Student: The target is bacterial ribosome-recycling factor: MLEEITKKMQDAVGHLKSELAQIRTGRATPTLISDILVDAYNSKMMVKELAQITAPEPTVLLISPWDKSIITNIVGGIAKANIGLNPVVDGDLIRIVIPVLTSERREQFIKQMHQLLEKYRVEIRQIRHEYVEQLRLQKKDAQVSEDEEKRQLAEIQKVHDQFIESVEVVGKTKEEELRQV

The starting minibinder is: SAEREVEEDIRELERILASISKVMQKIAENESLSEEEKERNLRDAREYFRANERNLEERRRLLEELRRRRAAQ

Predicted starting complex, target first:
């Protein structure tokens, strides 16, 4: 029972994280470009295989190729991906400035985020309700004692509270990311 | 924790070394380059490789020390 509840709630939080990742924050993260395919060495290779990617500032990505001779190949690959980023060669490095979200767009994304959080809070509550009902029927059928029911209800509530806290932490982290200039 | 952070650093350094090795292999396999051209293109990759190797060794020594201190507590 507790293993099954934990798995279902863990899956719900996993889905929440996946949907939140689709909301762009305007922050420079290496994952924006790491998997872009670049034509280099008569093959296709990801940016992360060809270079170190760092974010020295919240709105700046810096690409440091392992081999300087392929700088133009990397720039071409990022431009070809047509993701709205303008890579600029700066000596032996490639610099990308990430456009900042407008205040209006930021508030729209924060609202969207809160709607997702509530969706998954509801899902986690529904999972708890399902198992509380199963336990209630087991007590009614004399399959568990009143003391055993109390113990299992406490365990179910503990697991539920842990995953609700996970939802809150994930949401606070995403909101902080969205509010950064 | 500090121990967990060092473990993550080690994993990233291992990935970086693998990426640099792959680039060096691609340069070496390029039939369009002379041996002189291959050496020229490899210079930076080798410097990156050596620097990251040293960093990895330092992080591994730090992890060993952190585990020793935890075991002593």
């Amino acid at each position: 029972m507790l293993e099954e509840i934990t798995k279902k709630m863990q899956d719900a939080v996993g889905h929440l994280k996946s949907e939140l990742a689709q909301i762009r924050t305007g922050r420079a993260t290496p994952t924006l470009i790491s998997d872009i395919l670049v034509d280099a060495y008569n093959s296709k290779m990801m940016v992360k295989e060809l270079a170190q990617i760092t974010a020295p500032e919240p709105t700046v990505l810096l690409i440091s190729p392992w081999d300087k001779s392929i700088i133009t190949n990397i720039v071409g690959g990022i431009a070809k991906a047509n993701i709205g980023l303008n890579p600029v060669v700066d000596g032996d490095l490639i610099r990308i400035v990430i456009p900042v979200l407008t205040s209006e767009r930021r508030e729209q994304f924060i609202k969207q985020m809160h709607q997702l959080l509530e969706k998954y809070r509801v899902e986690i509550r529904q999972i708890r309700h399902e198992y509380v009902e199963q336990l209630r029927l087991q007590k009614k059928d004399a399959q568990v004692s009143e003391d055993e029911e109390k113990r299992q209800l406490a365990e179910i509530q503990k697991v539920h509270d842990q995953f609700i806290e996970s939802v809150e932490v994930v949401g606070k982290t995403k909101e902080e990311e969205l509010r950064q200039v | 924790s500090a121990e967990r952070e060092v473990e993550e650093d080690i994993r990233e350094l291992e990935r970086i070394l693998a990426s640099i090795s792959k680039v060096m292999q691609k340069i070496a396999e390029n039939e369009s380059l002379s041996e002189e051209e291959k050496e020229r293109n490899l210079r930076d990759a080798r410097e990156y490789f050596r620097a990251n190797e040293r960093n990895l060794e330092e992080r591994r020594r730090l992890l060993e020390e952190l585990r020793r201190r935890r075991a002593a507590q």

All structures and outcomes here are computed predictions, untested by experiment.

What does Asn41→Ser/Asp44→Asn do to the binder?

Tutor: It ranks far worse, with no reliable binding pose. In the starting design, binder Asn41 only grazes target Asp67 and Ser69, while Asp44, also on the second helix, forms a salt bridge with target Lys68. Removing that charge may be costly, but the two mutations are not separated.

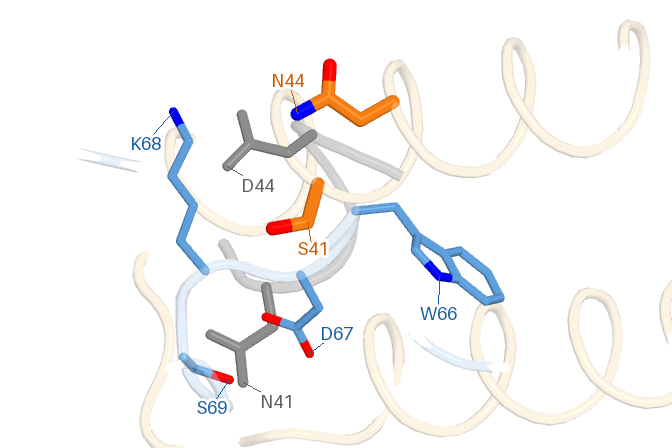
Binder Asn41→Ser/Asp44→Asn near target Asp67, Lys68 and Ser69, with old side chains gray, new ones orange and target residues blue. Dashes in these pictures mark polar contacts in a single prediction; the discussion ignores those that don't recur across predictions.

Student: What about Arg15→Gly/Ile20→Phe, on the first helix?

Tutor: Predicted affinity is much lower, and the binder has no dependable placement. Its Arg15 hardly reaches target Lys48, but Ile20 rests against target Trp66. Phenylalanine may crowd that ring, and glycine may weaken the helix.

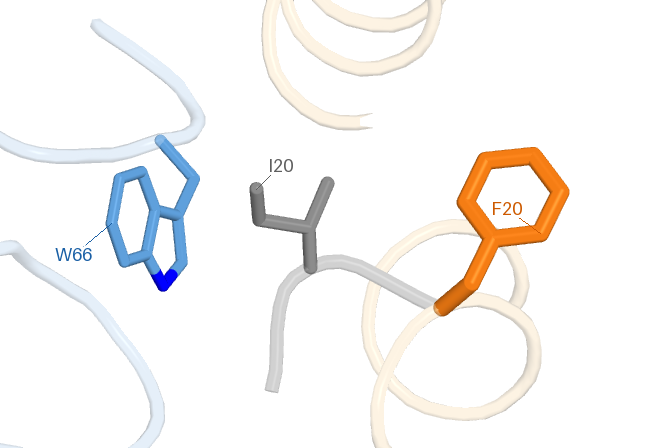
Binder Ile20→Phe beside target Trp66, drawn on the starting design's pose.

Student: How does Asn41→Ser/Tyr48→Lys fare?

Tutor: It ranks better and becomes the working design. Binder Ser41 hydrogen-bonds to target Asp67 and Ser69, which asparagine only brushed. Binder Lys48 lies against target Trp66 as tyrosine did, and adds a hydrogen bond to the backbone of target Pro65. Lysine can offer both a hydrocarbon stem and a polar tip.

Elsewhere, binder Asn30 and Ser32 gain hydrogen bonds to target Asn42, while binder Val23 leaves Trp66 and the Asp44 salt bridge disappears. Neither mutation can take sole credit, but serine at 41 is evidently acceptable in this combination.

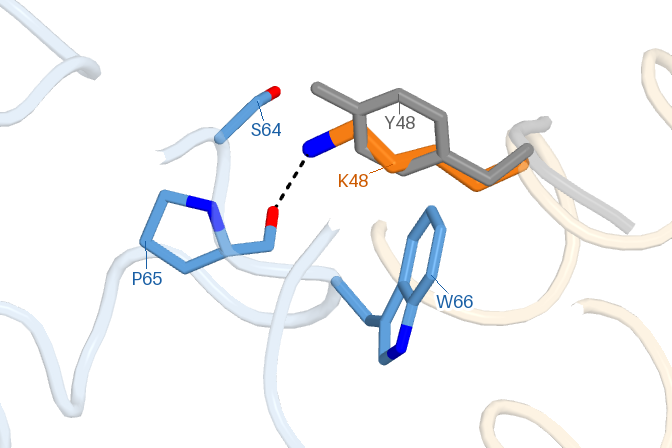
Binder Tyr48→Lys with target Ser64, Pro65 and Trp66.

Student: And Ile16→Ala/Asn30→Thr on top of that?

Tutor: The modelled interface improves, so the working design now carries these two mutations as well. Binder Ala16 still touches target Trp66. In the binder's loop, Thr30 gives up asparagine's packing against target Tyr41 and its hydrogen bond to target Asn42. Meanwhile, binder Asp44 gains a hydrogen bond to the backbone of target Lys68, and binder Lys48 gains one to target Ser64. Perhaps trimming side chains lets the second helix settle more closely.

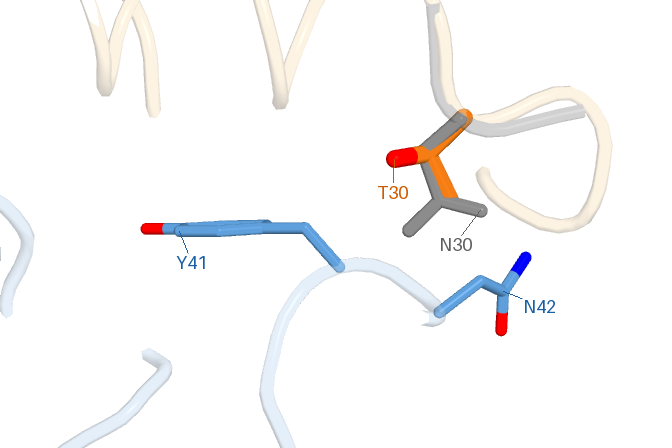
Binder Asn30→Thr beside target Tyr41 and Asn42.

Student: What happens with Val23→Trp/Asn52→Met?

Tutor: This ranks far below the working design and yields no trustworthy pose. Binder Val23 nestles against target Tyr41 and Leu50, where tryptophan is probably too bulky. Binder Asn52 only skims target Trp66, so position 23 is the likelier cause.

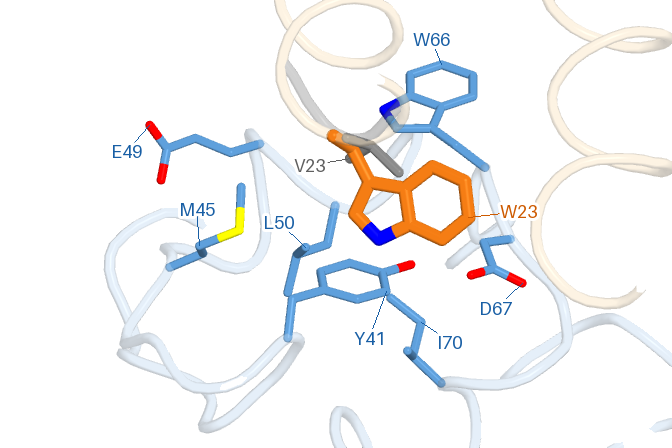
Binder Val23→Trp among target Tyr41, Leu50 and Trp66, drawn on the working design's pose.

Student: What do the predictions say about Ser19→Asn/Lys26→Arg?

Tutor: Predicted affinity is essentially unchanged, and the working design stays. Binder Asn19 keeps serine's contact with target Glu49 but trades Trp66 for a hydrogen bond to the backbone of target Lys48. Binder Arg26 lies across target Tyr41 and Met45 as lysine does, adding a hydrogen bond to target Ser43. Extra hydrogen bonds need not help, since the same groups can also bond to water.

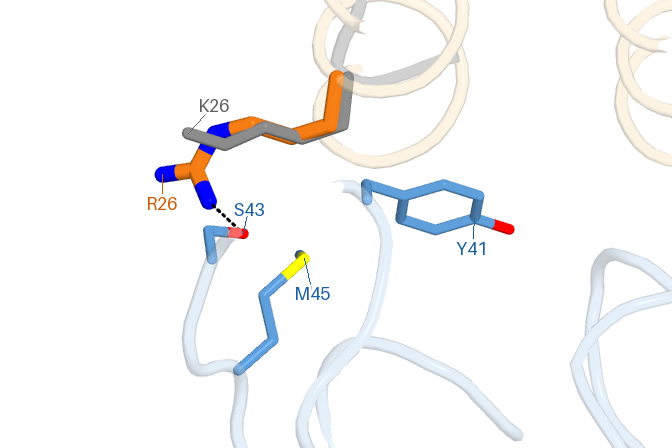
Binder Lys26→Arg with target Tyr41, Ser43 and Met45.

Student: How about Ser19→Ala/Asp44→Arg?

Tutor: The modelled interface deteriorates sharply. Binder Asp44 sits near the like charge of target Asp67, and arginine turns that into a salt bridge while also hydrogen-bonding to target Ser69. However, the bond to the target's Lys68 backbone goes, as do those from binder Ala45 to target Trp66 and binder Lys48 to target Ser64. Binder Ala19 also loses touch with Trp66. The long arginine may gain its partner by displacing the second helix.

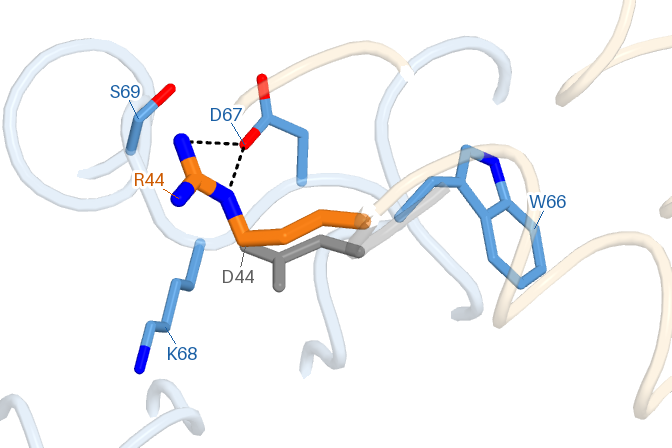
Binder Asp44→Arg with target Trp66, Asp67, Lys68 and Ser69.

Student: What comes of Lys26→Met/Asn52→Ile?

Tutor: It ranks worse. Binder Met26 covers target Tyr41 and Met45 just as lysine does, and Ile52 loses only a faint contact with target Trp66. The contacts do not really explain the decline.

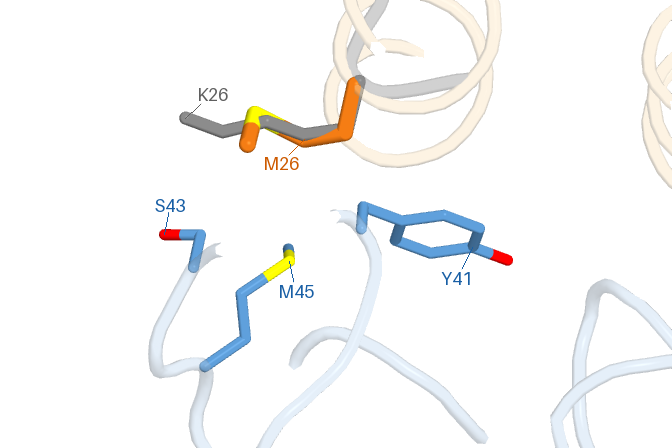
Binder Lys26→Met with target Tyr41, Ser43 and Met45.

Student: And Ala16→Gly/Ser19→Ile?

Tutor: Predicted affinity falls steeply, with no convincing pose. Both binder positions face target Trp66, and Ser19 also meets target Glu49. Glycine removes the methyl group that touches the ring and loosens helices, while isoleucine puts a branched, oily group beside an acid. Either could be responsible.

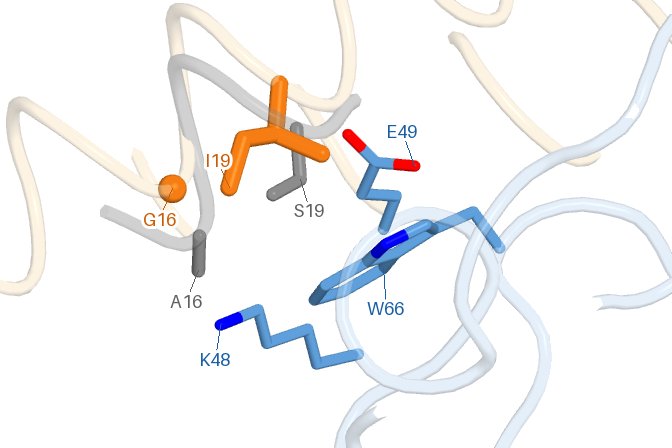
Binder Ala16→Gly/Ser19→Ile near target Lys48, Glu49 and Trp66.

Student: What does Val23→Ala/Ile27→Phe give?

Tutor: A far worse ranking, and the complex is too uncertain to read. Binder Val23 and Ile27, a helical turn apart, both lean on target Tyr41. Shrinking one may leave a gap by target Leu50, and enlarging the other may crowd the tyrosine.

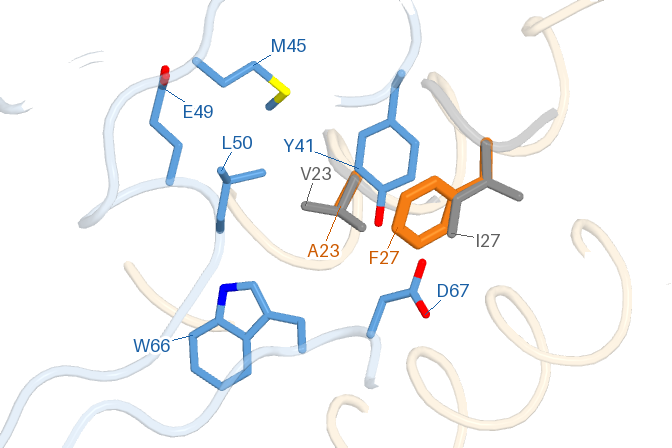
Binder Val23→Ala/Ile27→Phe near target Tyr41 and Leu50, drawn on the working design's pose.

Student: How does Val23→Thr/Ala45→Met compare?

Tutor: The modelled interface deteriorates greatly. Binder Thr23 keeps target Tyr41 and hydrogen-bonds to the backbone of target Glu49, but loses target Leu50. Binder Met45 presses against target Trp66 without the backbone-to-backbone hydrogen bond that alanine makes there, and binder Asp44 comes away from target Lys68. New hydrogen bonds from binder Ser19 do not compensate. I infer that 23 needs a nonpolar side chain, that 45 must be small to let the backbones meet, or both.

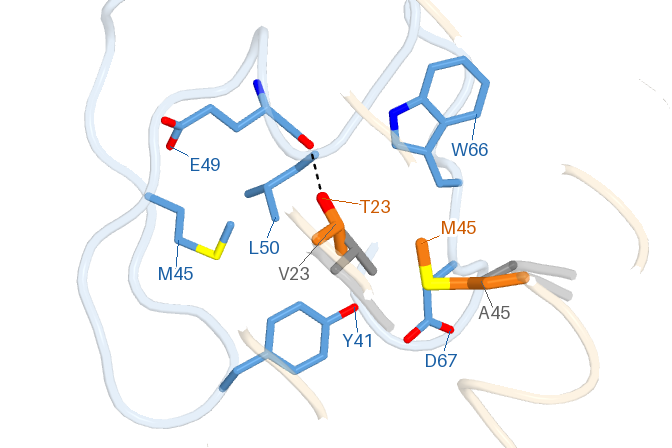
Binder Val23→Thr/Ala45→Met with target Tyr41, Glu49, Leu50 and Trp66.

Student: What about Ile27→Gln/Ser41→Val?

Tutor: Predicted affinity is far lower, and no credible pose emerges. Glutamine puts a polar group where binder Ile27 meets the ring of target Tyr41. Valine lacks the hydroxyl that binder Ser41 offers to target Asp67 and Ser69. Both plausibly mismatch their surroundings.

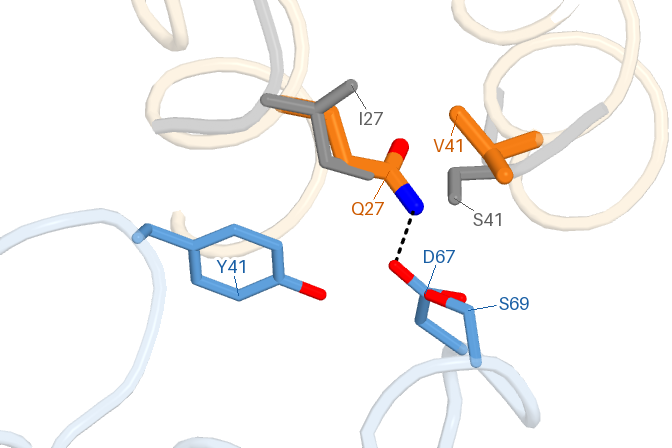
Binder Ile27→Gln/Ser41→Val near target Tyr41, Asp67 and Ser69.

Student: And Ile20→Trp/Ile27→Met?

Tutor: That ranks much worse, with the binder's position unresolved. Its two isoleucines contact target Trp66 and Tyr41 respectively. The replacements are still hydrophobic, so shape may be the issue. Both variants with an aromatic at 20 lose their pose, though each has a second mutation.

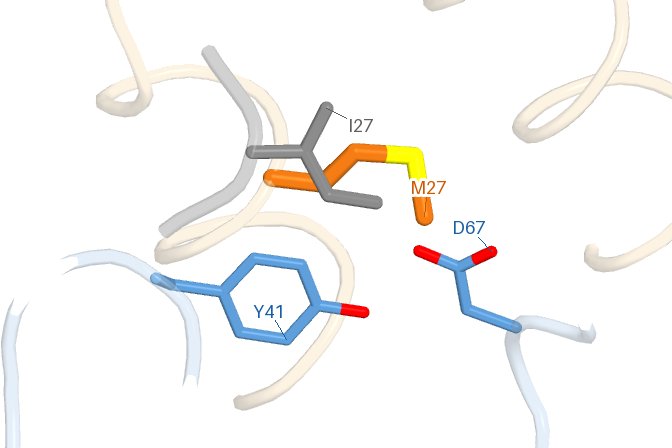
Binder Ile27→Met beside target Tyr41 and Asp67.

Student: What is the effect of Asp44→Arg/Lys48→Ile?

Tutor: The ranking drops a long way, and there is no reliable complex to inspect. Isoleucine cannot make binder Lys48's hydrogen bond to target Ser64, and arginine may again disturb the fit around target Lys68. Their separate costs are unknown.

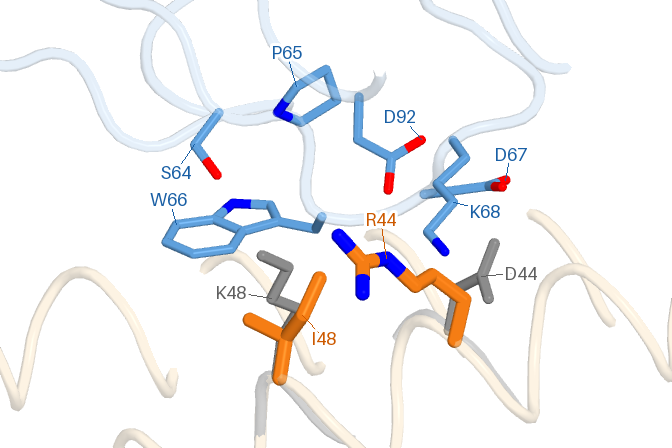
Binder Asp44→Arg/Lys48→Ile near target Ser64, Trp66, Asp67 and Lys68, drawn on the working design's pose.

Student: How does Ser19→Asp/Ser41→Ala turn out?

Tutor: Predicted affinity is lower. Binder Asp19 loses target Trp66 and stays against target Glu49, where two acids could repel. Binder Ala41 cannot keep serine's hydrogen bonds to target Asp67 and Ser69, and binder Asp44 loses its bond to the target's Lys68 backbone. This fits a useful role for the hydroxyl at 41 without proving it.

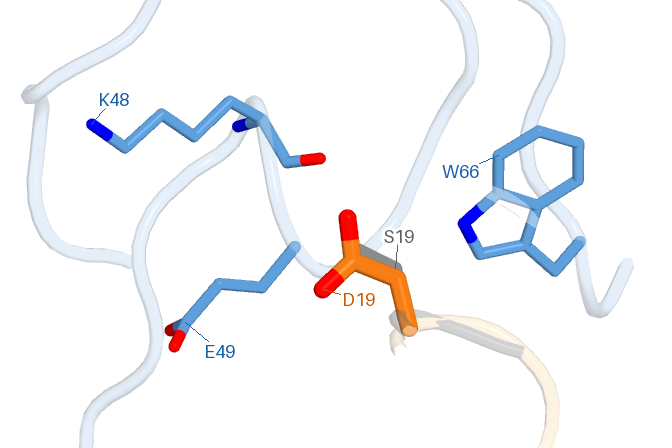
Binder Ser19→Asp with target Lys48, Glu49 and Trp66.

Student: What happens with Ala16→Thr/Ile20→Leu?

Tutor: The modelled interface deteriorates severely. Both binder positions still touch target Trp66, and the main visible loss is binder Lys48's hydrogen bond to target Ser64. That hardly accounts for so large a drop. The fit around the tryptophan may be sensitive to exact shape.

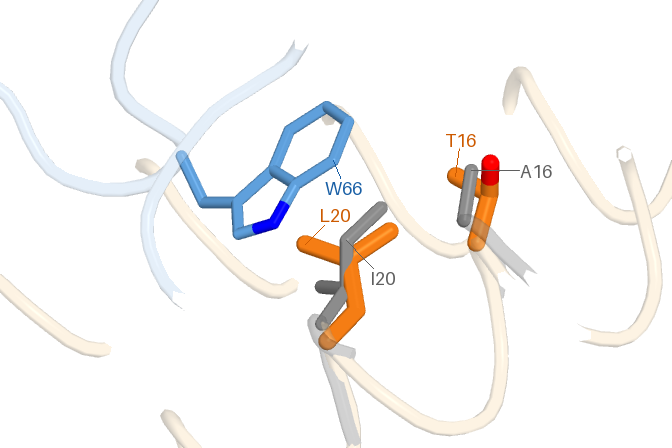
Binder Ala16→Thr/Ile20→Leu beside target Trp66.

Student: And Lys26→Ala/Asp44→Arg?

Tutor: It ranks worse. Binder Ala26 keeps target Tyr41 but no longer reaches target Met45. Binder Arg44 again pairs with target Asp67, and again the hydrogen bonds from binder positions 44, 45 and 48 to target Lys68, Trp66 and Ser64 vanish. Seeing those losses beside two different partner mutations points toward the arginine.

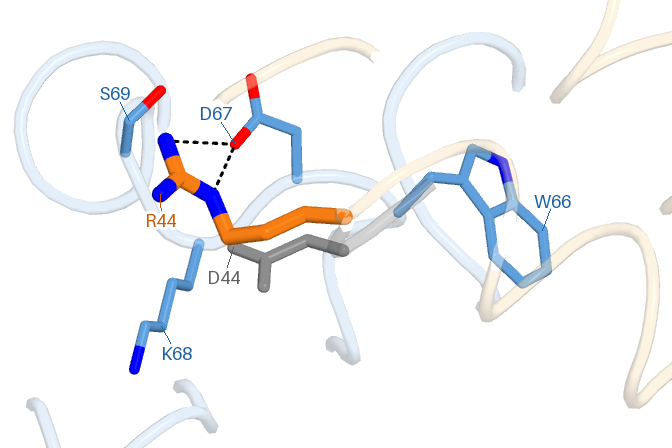
Binder Asp44→Arg with target Trp66, Asp67, Lys68 and Ser69.

Student: What does Ile27→Val/Ser32→Ala do?

Tutor: It ranks about level, so the working design is kept. Binder Val27 preserves the contact with target Tyr41, and Ala32, like serine, only grazes target Asn42. Binder Leu33 gains a contact with that tyrosine, while binder Lys48 loses its bond to target Ser64, suggesting that this bond alone is not decisive.

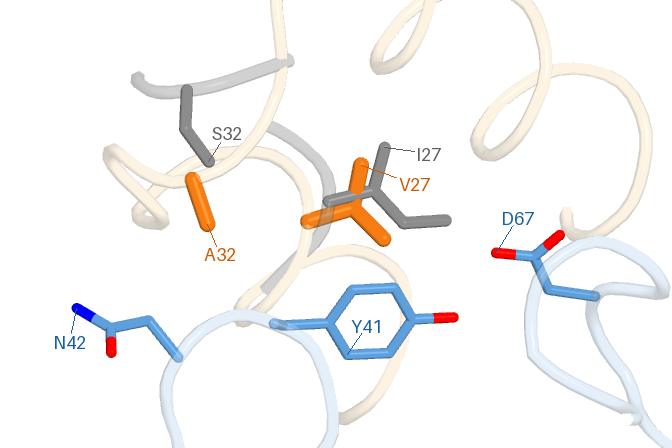
Binder Ile27→Val/Ser32→Ala near target Tyr41, Asn42 and Asp67.

Student: Which design is best overall?

Tutor: The one carrying Ile16→Ala/Asn30→Thr/Asn41→Ser/Tyr48→Lys. It ranks far better than the start, and its interface is predicted with confidence.

Its sequence is: SAEREVEEDIRELERALASISKVMQKIAETESLSEEEKERSLRDAREKFRANERNLEERRRLLEELRRRRAAQ

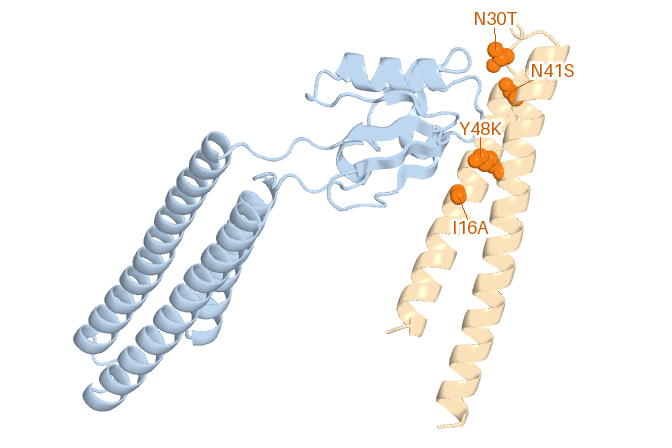
The final complex, with the target pale blue, the binder pale orange and side chains that differ from the start as orange spheres.

Student: So what does this target want from a binder?

Tutor: Since mutations come in pairs, preferences at single positions are inferences. On the first helix, the predictions favor compact nonpolar side chains: Ala16 and Ile20 against target Trp66, Val23 against target Tyr41 and Leu50, and isoleucine or valine at 27 against that tyrosine. Around them, they favor a small, neutral polar residue at binder 19, Lys22 pairing with target Glu49, and lysine or arginine at 26 lying across target Tyr41 and Met45.

On the second helix, they favor close polar contact with the target's stretch from Ser64 to Ser69. Binder Ser41 bonds to target Asp67 and Ser69, Asp44 to the backbone of target Lys68, and Ala45 to the backbone of target Trp66, while binder Lys48 lies along that ring.

They count against aromatics at binder 20, 23 and 27, glycine in the first helix, loss of the hydroxyl at 41 and bulk at 45. They also disfavor arginine at 44, whose salt bridge appears to cost the backbone hydrogen bonds around it.